The antibody Fv examined here covers a largely helical surface of the FAD assembly factor SdhE from Piscirickettsiaceae, where acidic, basic and aromatic side chains lie near the C-terminal tail. All structures and binding effects described are computed, and none has been measured.

Target sequence: MALSQIERLKMLRLACRRGNSETESLLMAYWQNLFAMAEESGLNETRLTQFERLLQVNDQDLMQWCLRPDTAPDEWQPMLEAIRAAYRNASESNVWPAP

Starting Fv: VH: QVQLQESGPGLVKPSETLSLTCTVSGGSISSGRYRWGWIRQPPGKGLEWIGSISRRGITFYNPSLKSRVTISVDTSKNQFSLKMNSMTAADTAVYYCARGARGRPSGRGYLLAFLFDYWGQGTLVTVSS VL: QSALTQPPSVSGAPGQRVAISCTGSSANIEEGPGVHWYQQLPRTAPKLLIYGDSNRPSGVPDRFSGSQSGTSASLVITGLQPEDEADYFCQSDGDDNIVQVFGTGTKVTVL

Backbone model:
């Protein structure tokens, strides 16, 4: 592997851009969660590789799957749920408060 | 509770390398989701973030300073350090170390920006010939 | 690298209300990860005052409040007191969510 997990995640930030703001927000929340894991403890390589694959899916399918997960292939269901969980956690007040 | 203390020389000659260390007490660098940061403030001026480092040694640098800054961490000593080469008079400033944390979400669907919740008292570094 | 712009100074008499603006971009303010505020008393380190636009850490008086609207965040001090005379800085991520950006700073003077 020529690139570190952090370097790969930095490159993926632009790949999270979408014309649909809800889709972009979901992808960015997950990206931030993965970035935090990579810098703190290291990231499961399968999870990072799966995210790299997801971002290569055509834009219309990805948008549909993010907004309507029931329309996505079964193989993507665990990652789409993880994406929505990351989004929920980022928008809730219980992430970690300042002292 | 958590305390940070800067140490290092207060006087550096032009073109030489600044070396500062921040010692963390009352908490551990190897725990939690923190970044350990360096921020400087020229006398009478504003705050400038220099860079930060995670417990694993992942570094994040201000692009305007990146070419001459190195931040390192030694978790066994509970310390992190700053080296800045090619110092000039413009680098005269109070240098702070600080703990970076992510705060509560704002309801916008993103994690909050890193905030700096604990600061050292700062150390003045003067660059003089 | 993108600056967060603040007025250089504001002033008020004791008991009055002052407001400090922090203006940035859509990416780092309007749709961004939240704005933090710091108070720096003379010759001291900055102290976290407000985080995530509007949250007050324990120990910060409720006369300090924060808000965000559009590409601007605001810190409001009501019931201004002499000890509030200090410099105030906003802070957020840069557009990339990696770089940390401080505002230009505002000196509050109590008349």
């Amino acid at each position: 592997m020529a690139l570190s997990q952090i370097e790969r995640l930095k490159m993926l930030r632009l790949a999270c851009r979408r014309g649909n703001s809800e889709t972009e927000s979901l992808l960015m929340a997950y990206w931030q969660n993965l970035f935090a894991m990579a810098e703190e403890s290291g990231l499961n390589e399968t999870r990072l590789t799966q995210f790299e694959r997801l971002l290569q899916v055509n834009d219309q399918d990805l948008m549909q799957w993010c907004l309507r997960p029931d329309t996505a292939p079964d193989e993507w269901q665990p990652m789409l749920e993880a994406i929505r969980a990351a989004y929920r956690n980022a928008s809730e007040s219980n992430v970690w408060p300042a002292p | 509770q958590v305390q940070l203390q800067e140490s290092g020389p207060g006087l550096v000659k032009p073109s030489e390398t600044l070396s500062l260390t921040c010692t963390v007490s009352g908490g551990s660098i190897s725990s939690g989701r923190y970044r350990w940061g360096w921020i400087r403030q020229p006398p009478g001026k504003g705050l400038e973030w220099i860079g930060s480092i995670s417990r694993r040694g992942i570094t994040f640098y201000n692009p305007s300073l990146k070419s001459r800054v190195t931040i390192s961490v030694d978790t066994s000593k509970n310390q992190f350090s700053l080296k800045m080469n090619s110092m000039t008079a413009a680098d005269t400033a109070v240098y702070y170390c600080a703990r970076g944390a992510r705060g509560r979400p704002s309801g916008r669907g993103y994690l909050l920006a890193f905030l700096f919740d604990y600061w050292g008292q700062g150390t003045l570094v003067t660059v003089s010939s | 690298q993108s600056a967060l712009t603040q007025p250089p100074s504001v002033s008020g008499a004791p008991g009055q209300r002052v407001a400090i603006s922090c203006t940035g971009s859509s990416a780092n303010i309007e749709e961004g990860p939240g704005v933090h505020w710091y108070q720096q008393l003379p010759r001291t380190a900055p102290k976290l005052l407000i985080y995530g636009d509007s949250n007050r850490p324990s120990g910060v008086p409720d006369r300090f409040s924060g808000s965000q609207s559009g590409t601007s965040a605001s810190l409001v001090i009501t019931g201004l007191q002499p000890e509030d005379e200090a410099d105030y800085f906003c802070q957020s991520d840069g557009d990339d969510n990696i770089v940390q950006v401080f505002g230009t700073g505002t000196k509050v003077t109590v008349l």

Numbering is sequential along each chain. Antibody residues are labelled heavy or light, and unlabelled residues belong to the target. At the start, heavy CDR-H1 and CDR-H2 gather around E39 and E40, CDR-H3 reaches from M28 and Q32 to W96, and light CDR-L3 meets K10, R13 and F35. Each mutant is built on and compared with the reference, the best design up to that point.

## Mutant 1

The combination of heavy R55F, heavy G109D and light I98V appears detrimental to predicted binding. In the reference, heavy R55 hydrogen-bonds to the E40 backbone, heavy G109 grazes S25 and Y87, and light I98 rests against K10 and F35. The mutant cannot be placed reliably on the target, so its contacts are unknown. Phenylalanine lacks arginine's side-chain hydrogen-bond donors and valine offers less surface than isoleucine, but no swap can be singled out.

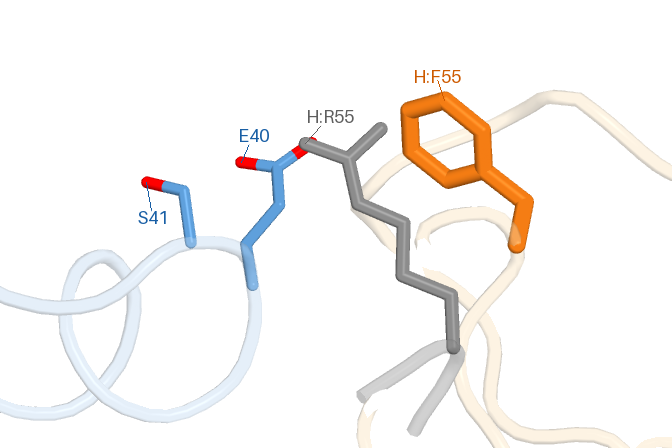
Heavy R55F is shown near E40 and S41, with the old side chain gray, the new one orange and target residues blue. Here and below, any dashes link polar atoms that lie close in one sampled model; the text follows the consensus of the predictions, so the two can differ.

## Mutant 2

Introduced into the reference, light I98F produces a predicted gain in binding. Isoleucine at this CDR-L3 position contacts K10 and F35, and phenylalanine keeps both while also reaching W31. The larger ring probably fits better among the aromatic residues and the aliphatic stem of the lysine. Heavy L112 also gains packing and a backbone hydrogen bond with Q32. This mutant becomes the reference.

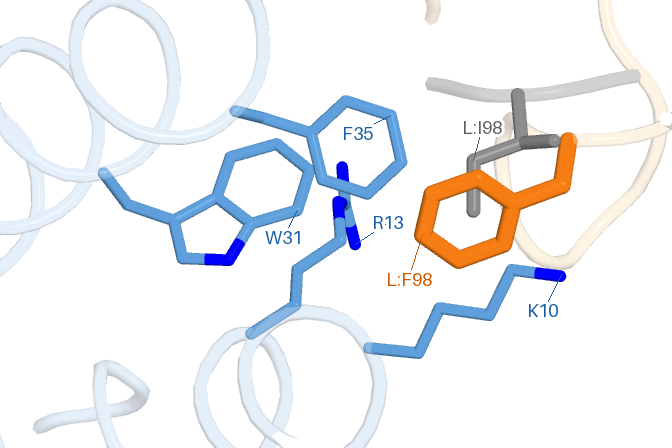
Light I98F is shown with K10, R13, W31 and F35.

## Mutant 3

With heavy R33K, heavy F60L and light D93E, the prediction is that binding deteriorates. Heavy R33 lies against W96 and forms a salt bridge with E40, whereas the lysine only brushes V95. Heavy L60 loses the phenylalanine's contacts with F35 and E39. Light E93 gains a salt bridge with R13, but the heavy-chain losses seem to outweigh it, and the swaps are dropped.

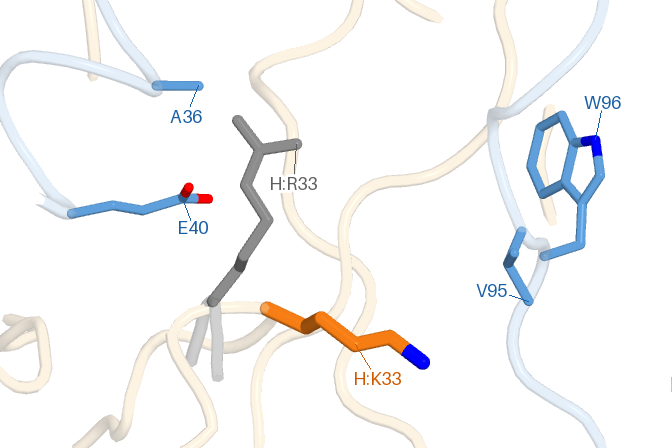
Heavy R33K is shown with A36, E40, V95 and W96.

## Mutant 4

Together, heavy R33K, heavy D117S and light P33L appear beneficial to modelled binding. Heavy K33 again gives up the arginine's contacts, barely reaching E40. In CDR-H3, heavy S117 keeps the aspartate's packing on P99 and adds a hydrogen bond to its backbone. Light L33, unlike the proline, just reaches W96, and the pose shifts so that heavy R104 and heavy L115 settle against that tryptophan.

A closer fit to the tail may explain the gain, although no swap is isolated. All three carry forward in the new reference.

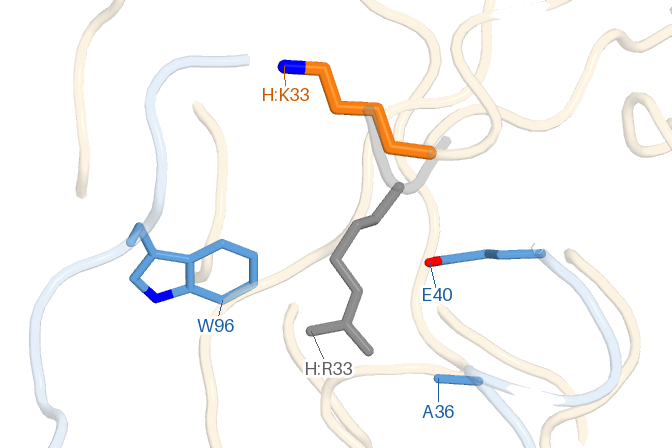
Heavy R33K is shown with A36, E40 and W96.

## Mutant 5

Introduced into the reference, heavy G109K, light N28I and light D93E produce a large predicted loss in binding. The heavy G109 backbone hydrogen-bonds to Q32, while lysine there makes no stable contact. Neither light position engages the target before or after. The pose shifts, and heavy R55 and heavy R56 lose their hydrogen bonds to the target backbone. Replacing glycine may restrict CDR-H3, but the accompanying swaps leave the cause open.

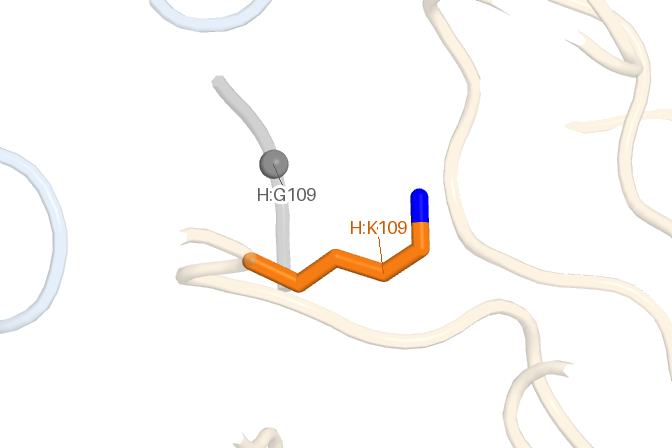
Heavy G109K is shown with the old binder laid onto the new pose and no target residue close enough to draw.

## Mutant 6

For light D93E alone, the modelled result is that binding deteriorates sharply. Neither acid holds a steady contact with the target, so direct contacts do not explain the loss. The pose moves, and heavy R55 and heavy R102 lose their polar links to E40, while heavy L115 leaves W96. Even one extra methylene in CDR-L3 can apparently alter how the Fv sits.

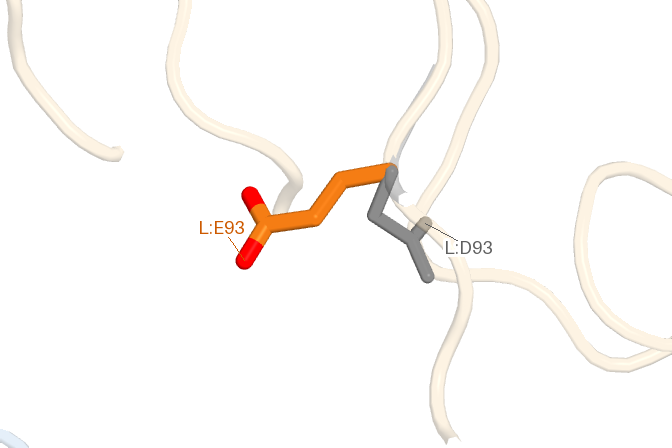
Light D93E is shown with the old binder laid onto the new pose and no target residue within drawing range.

## Mutant 7

Heavy F60L appears strongly detrimental to predicted binding. The CDR-H2 phenylalanine lies against F35 and E39, whereas leucine only skims K10, as in mutant 3. New packing elsewhere does not compensate. Hydrophobicity alone seems insufficient here, and the reach and flat face of the ring probably matter.

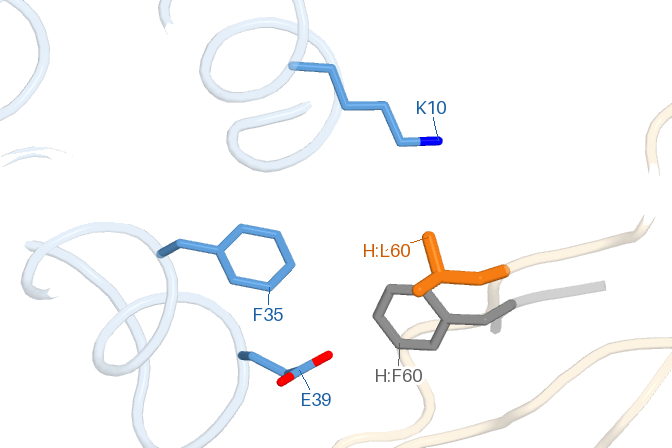
Heavy F60L is shown with K10, F35 and E39.

## Mutant 8

Introduced into the reference, heavy R35Q produces a large computed loss in binding. The CDR-H1 arginine forms a salt bridge with E39, and the neutral glutamine instead hydrogen-bonds to that residue's backbone. The pose shifts, breaking the hydrogen bonds from heavy R55 and heavy R56. The charge pair likely helps align the neighboring CDR-H2 loop with the acidic patch.

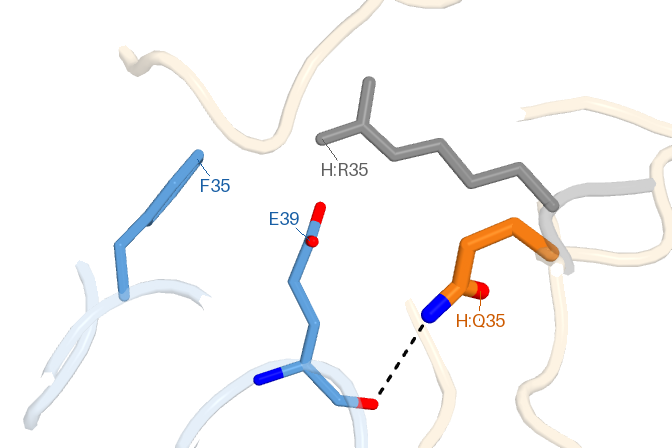
Heavy R35Q is shown with F35 and E39.

## Mutant 9

With light G34D, light N55Q and light D96R, binding is predicted to deteriorate. Light G34 and light N55 sit at the edge of W96, and their replacements have no steady contact. Heavy L115 and light Y51 also lose their packing on W96. Light R96 grazes R13, as the aspartate does, and also L14. Looser packing on the tryptophan and a positive charge beside R13 are both plausible causes.

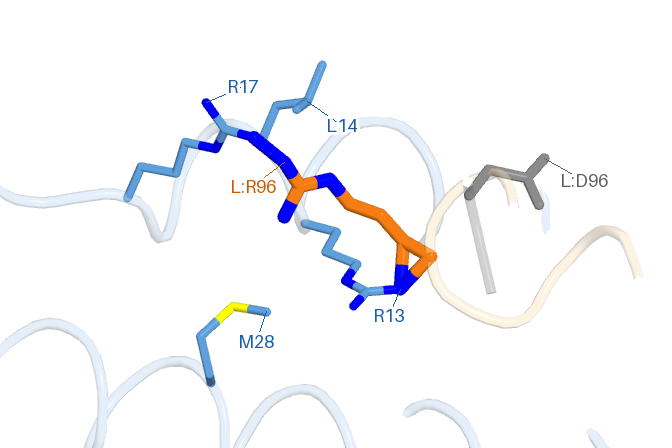
Light D96R is shown with R13, L14, R17 and M28.

## Mutant 10

The set of heavy R55K, heavy R56V and light F98I appears strongly detrimental to modelled binding. The reference arginines hydrogen-bond to the backbone of E40 and A38, respectively, and light F98 contacts K10, W31 and F35. No dependable pose emerges for the mutant. Lysine keeps the charge without the guanidinium group, valine keeps neither, and isoleucine reverses the gain of mutant 2, so both chains may contribute.

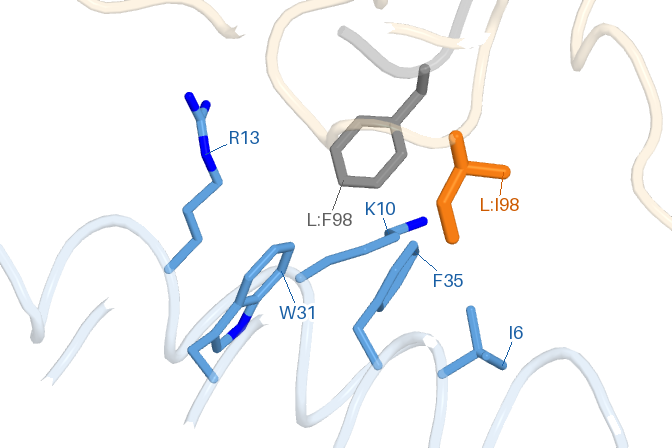
Light F98I is shown with I6, K10, R13, W31 and F35.

## Mutant 11

Introduced into the reference, heavy P105G, heavy S106G and light D93E produce a predicted gain in binding. Heavy P105 rests on S93 and heavy S106 brushes Q32 and A90, yet none of the new residues holds a steady contact. Instead the pose shifts, bringing heavy R102 against A36, heavy Y110 against Y87 and heavy L111 against M28.

Because light D93E alone is unfavorable in the same reference, the glycine pair likely drives the gain, perhaps by letting CDR-H3 reshape. All three swaps enter the new reference.

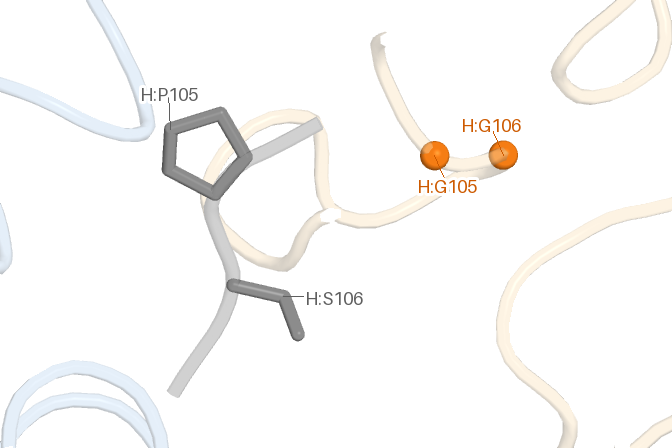
Heavy P105G and heavy S106G are shown with the old binder laid onto the new pose and no target residue near enough to draw.

## Mutant 12

For heavy R55H, heavy R104Y and light F98I, the computed result is that binding deteriorates sharply. Heavy R104 has no steady contact to lose, but the other swaps remove the arginine bonded to the E40 backbone and the ring beside W31 and F35. The pose is too uncertain to interpret. As in mutants 1 and 10, heavy position 55 and light position 98 change together, so their effects cannot be separated.

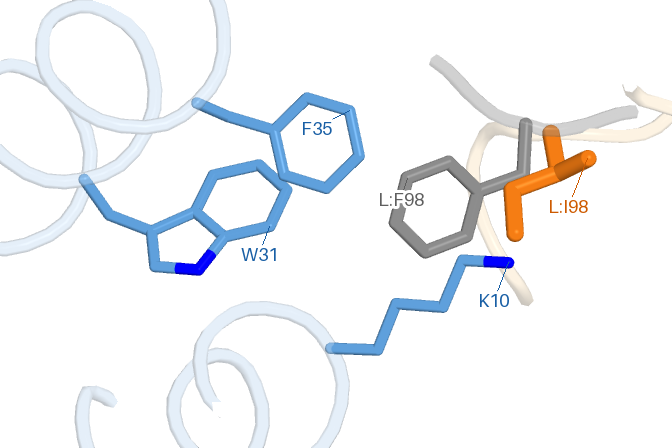
Light F98I is shown with K10, W31 and F35, with the mutant laid onto the earlier design's pose.

## Mutant 13

Heavy I58R appears highly detrimental to predicted binding. The CDR-H2 isoleucine packs against I6 and E39. Arginine instead hydrogen-bonds to the E39 backbone, and the Fv adopts a different pose. Despite the nearby acids, this position seems to need a compact nonpolar side chain more than another positive charge.

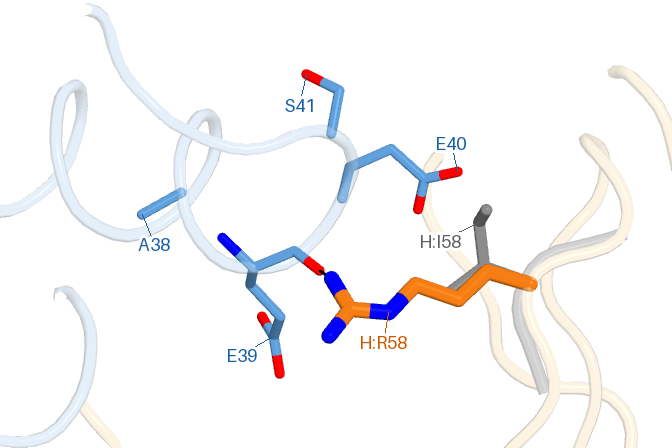
Heavy I58R is shown with A38, E39, E40 and S41, with the old binder laid onto the new pose.

## Mutant 14

Introduced into the reference, heavy S117D, light D95E and light N97L produce a predicted loss in binding. Heavy position 117 contacts W96 with either side chain. Light D95 forms salt bridges with R13 and R17 and touches M28, whereas the longer glutamate holds none of these. Light L97 trades the asparagine's hydrogen bond to Q32 for packing on R13, and light D96 loses its R13 salt bridge. Disruption of this polar network is the likeliest explanation.

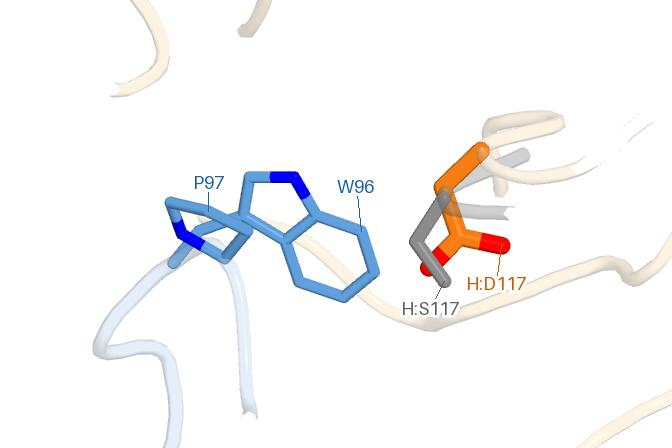
Heavy S117D is shown with W96 and P97.

## Mutant 15

With heavy G103T, heavy L111I and heavy L115P, modelled binding deteriorates. Heavy T103 gains a hydrogen bond to the P97 backbone and packing on P99, where glycine only skims V95. However, heavy I111 merely brushes Q32, giving up the leucine's fit against M28, A29 and Q32, and heavy P115 contacts P99 instead of W96. The pose shifts and heavy R102 loses its E39 salt bridge. The new tail contacts apparently do not offset the losses on the helix.

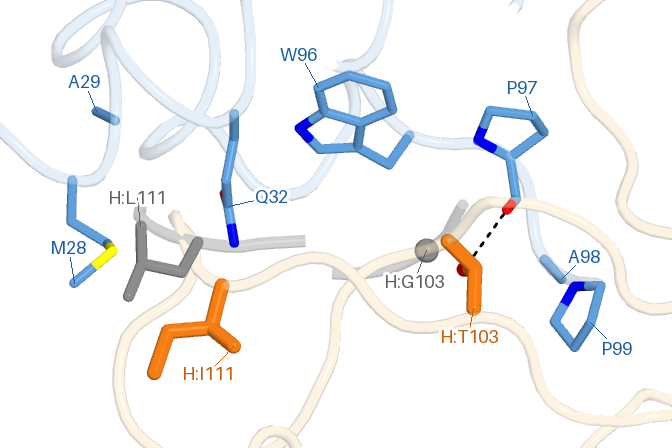
Heavy L111I and heavy G103T are shown with M28, A29, Q32, W96, P97, A98 and P99.

## What the predictions favor

Mutant 11 is the best design overall, with far better predicted binding than the start and a moderately confident interface. It carries heavy R33K, P105G, S106G and D117S, and light P33L, D93E and I98F.

Final Fv: VH: QVQLQESGPGLVKPSETLSLTCTVSGGSISSGKYRWGWIRQPPGKGLEWIGSISRRGITFYNPSLKSRVTISVDTSKNQFSLKMNSMTAADTAVYYCARGARGRGGGRGYLLAFLFSYWGQGTLVTVSS VL: QSALTQPPSVSGAPGQRVAISCTGSSANIEEGLGVHWYQQLPRTAPKLLIYGDSNRPSGVPDRFSGSQSGTSASLVITGLQPEDEADYFCQSEGDDNFVQVFGTGTKVTVL

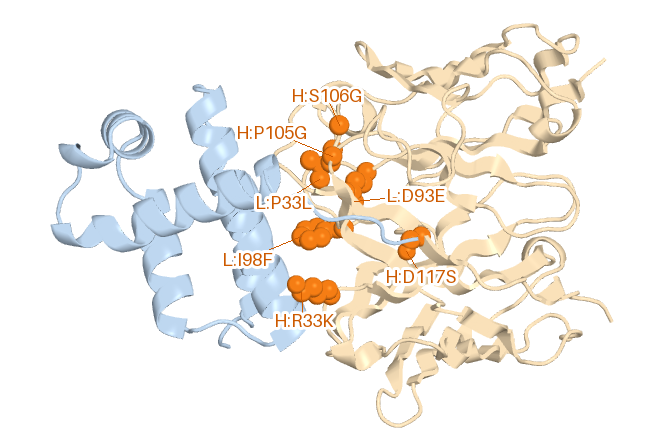
The final complex is shown with the target pale blue, the binder pale orange and side chains that differ from the start as orange spheres.

The predictions favor positive charge facing E39 and E40, supplied by heavy R35 and heavy R102, with heavy R55 and heavy R56 bonding to the adjacent backbone. They also favor aromatic rings at heavy 60 and light 98 around F35, and a nonpolar residue at heavy 58 against I6. Single swaps support heavy R35, I58 and F60 and light F98 most directly.

Combined swaps suggest keeping short acids at light 95 and 96 for the R13 and R17 patch, asparagine at light 97 for Q32, and leucines at heavy 111 and 115 for the M28 region and W96. Glycines at heavy 105 and 106 appear to help the loop settle. Changes to avoid include shrinking the aromatic rings, neutralizing heavy R35, putting arginine at heavy 58 and introducing light D93E without the glycine pair.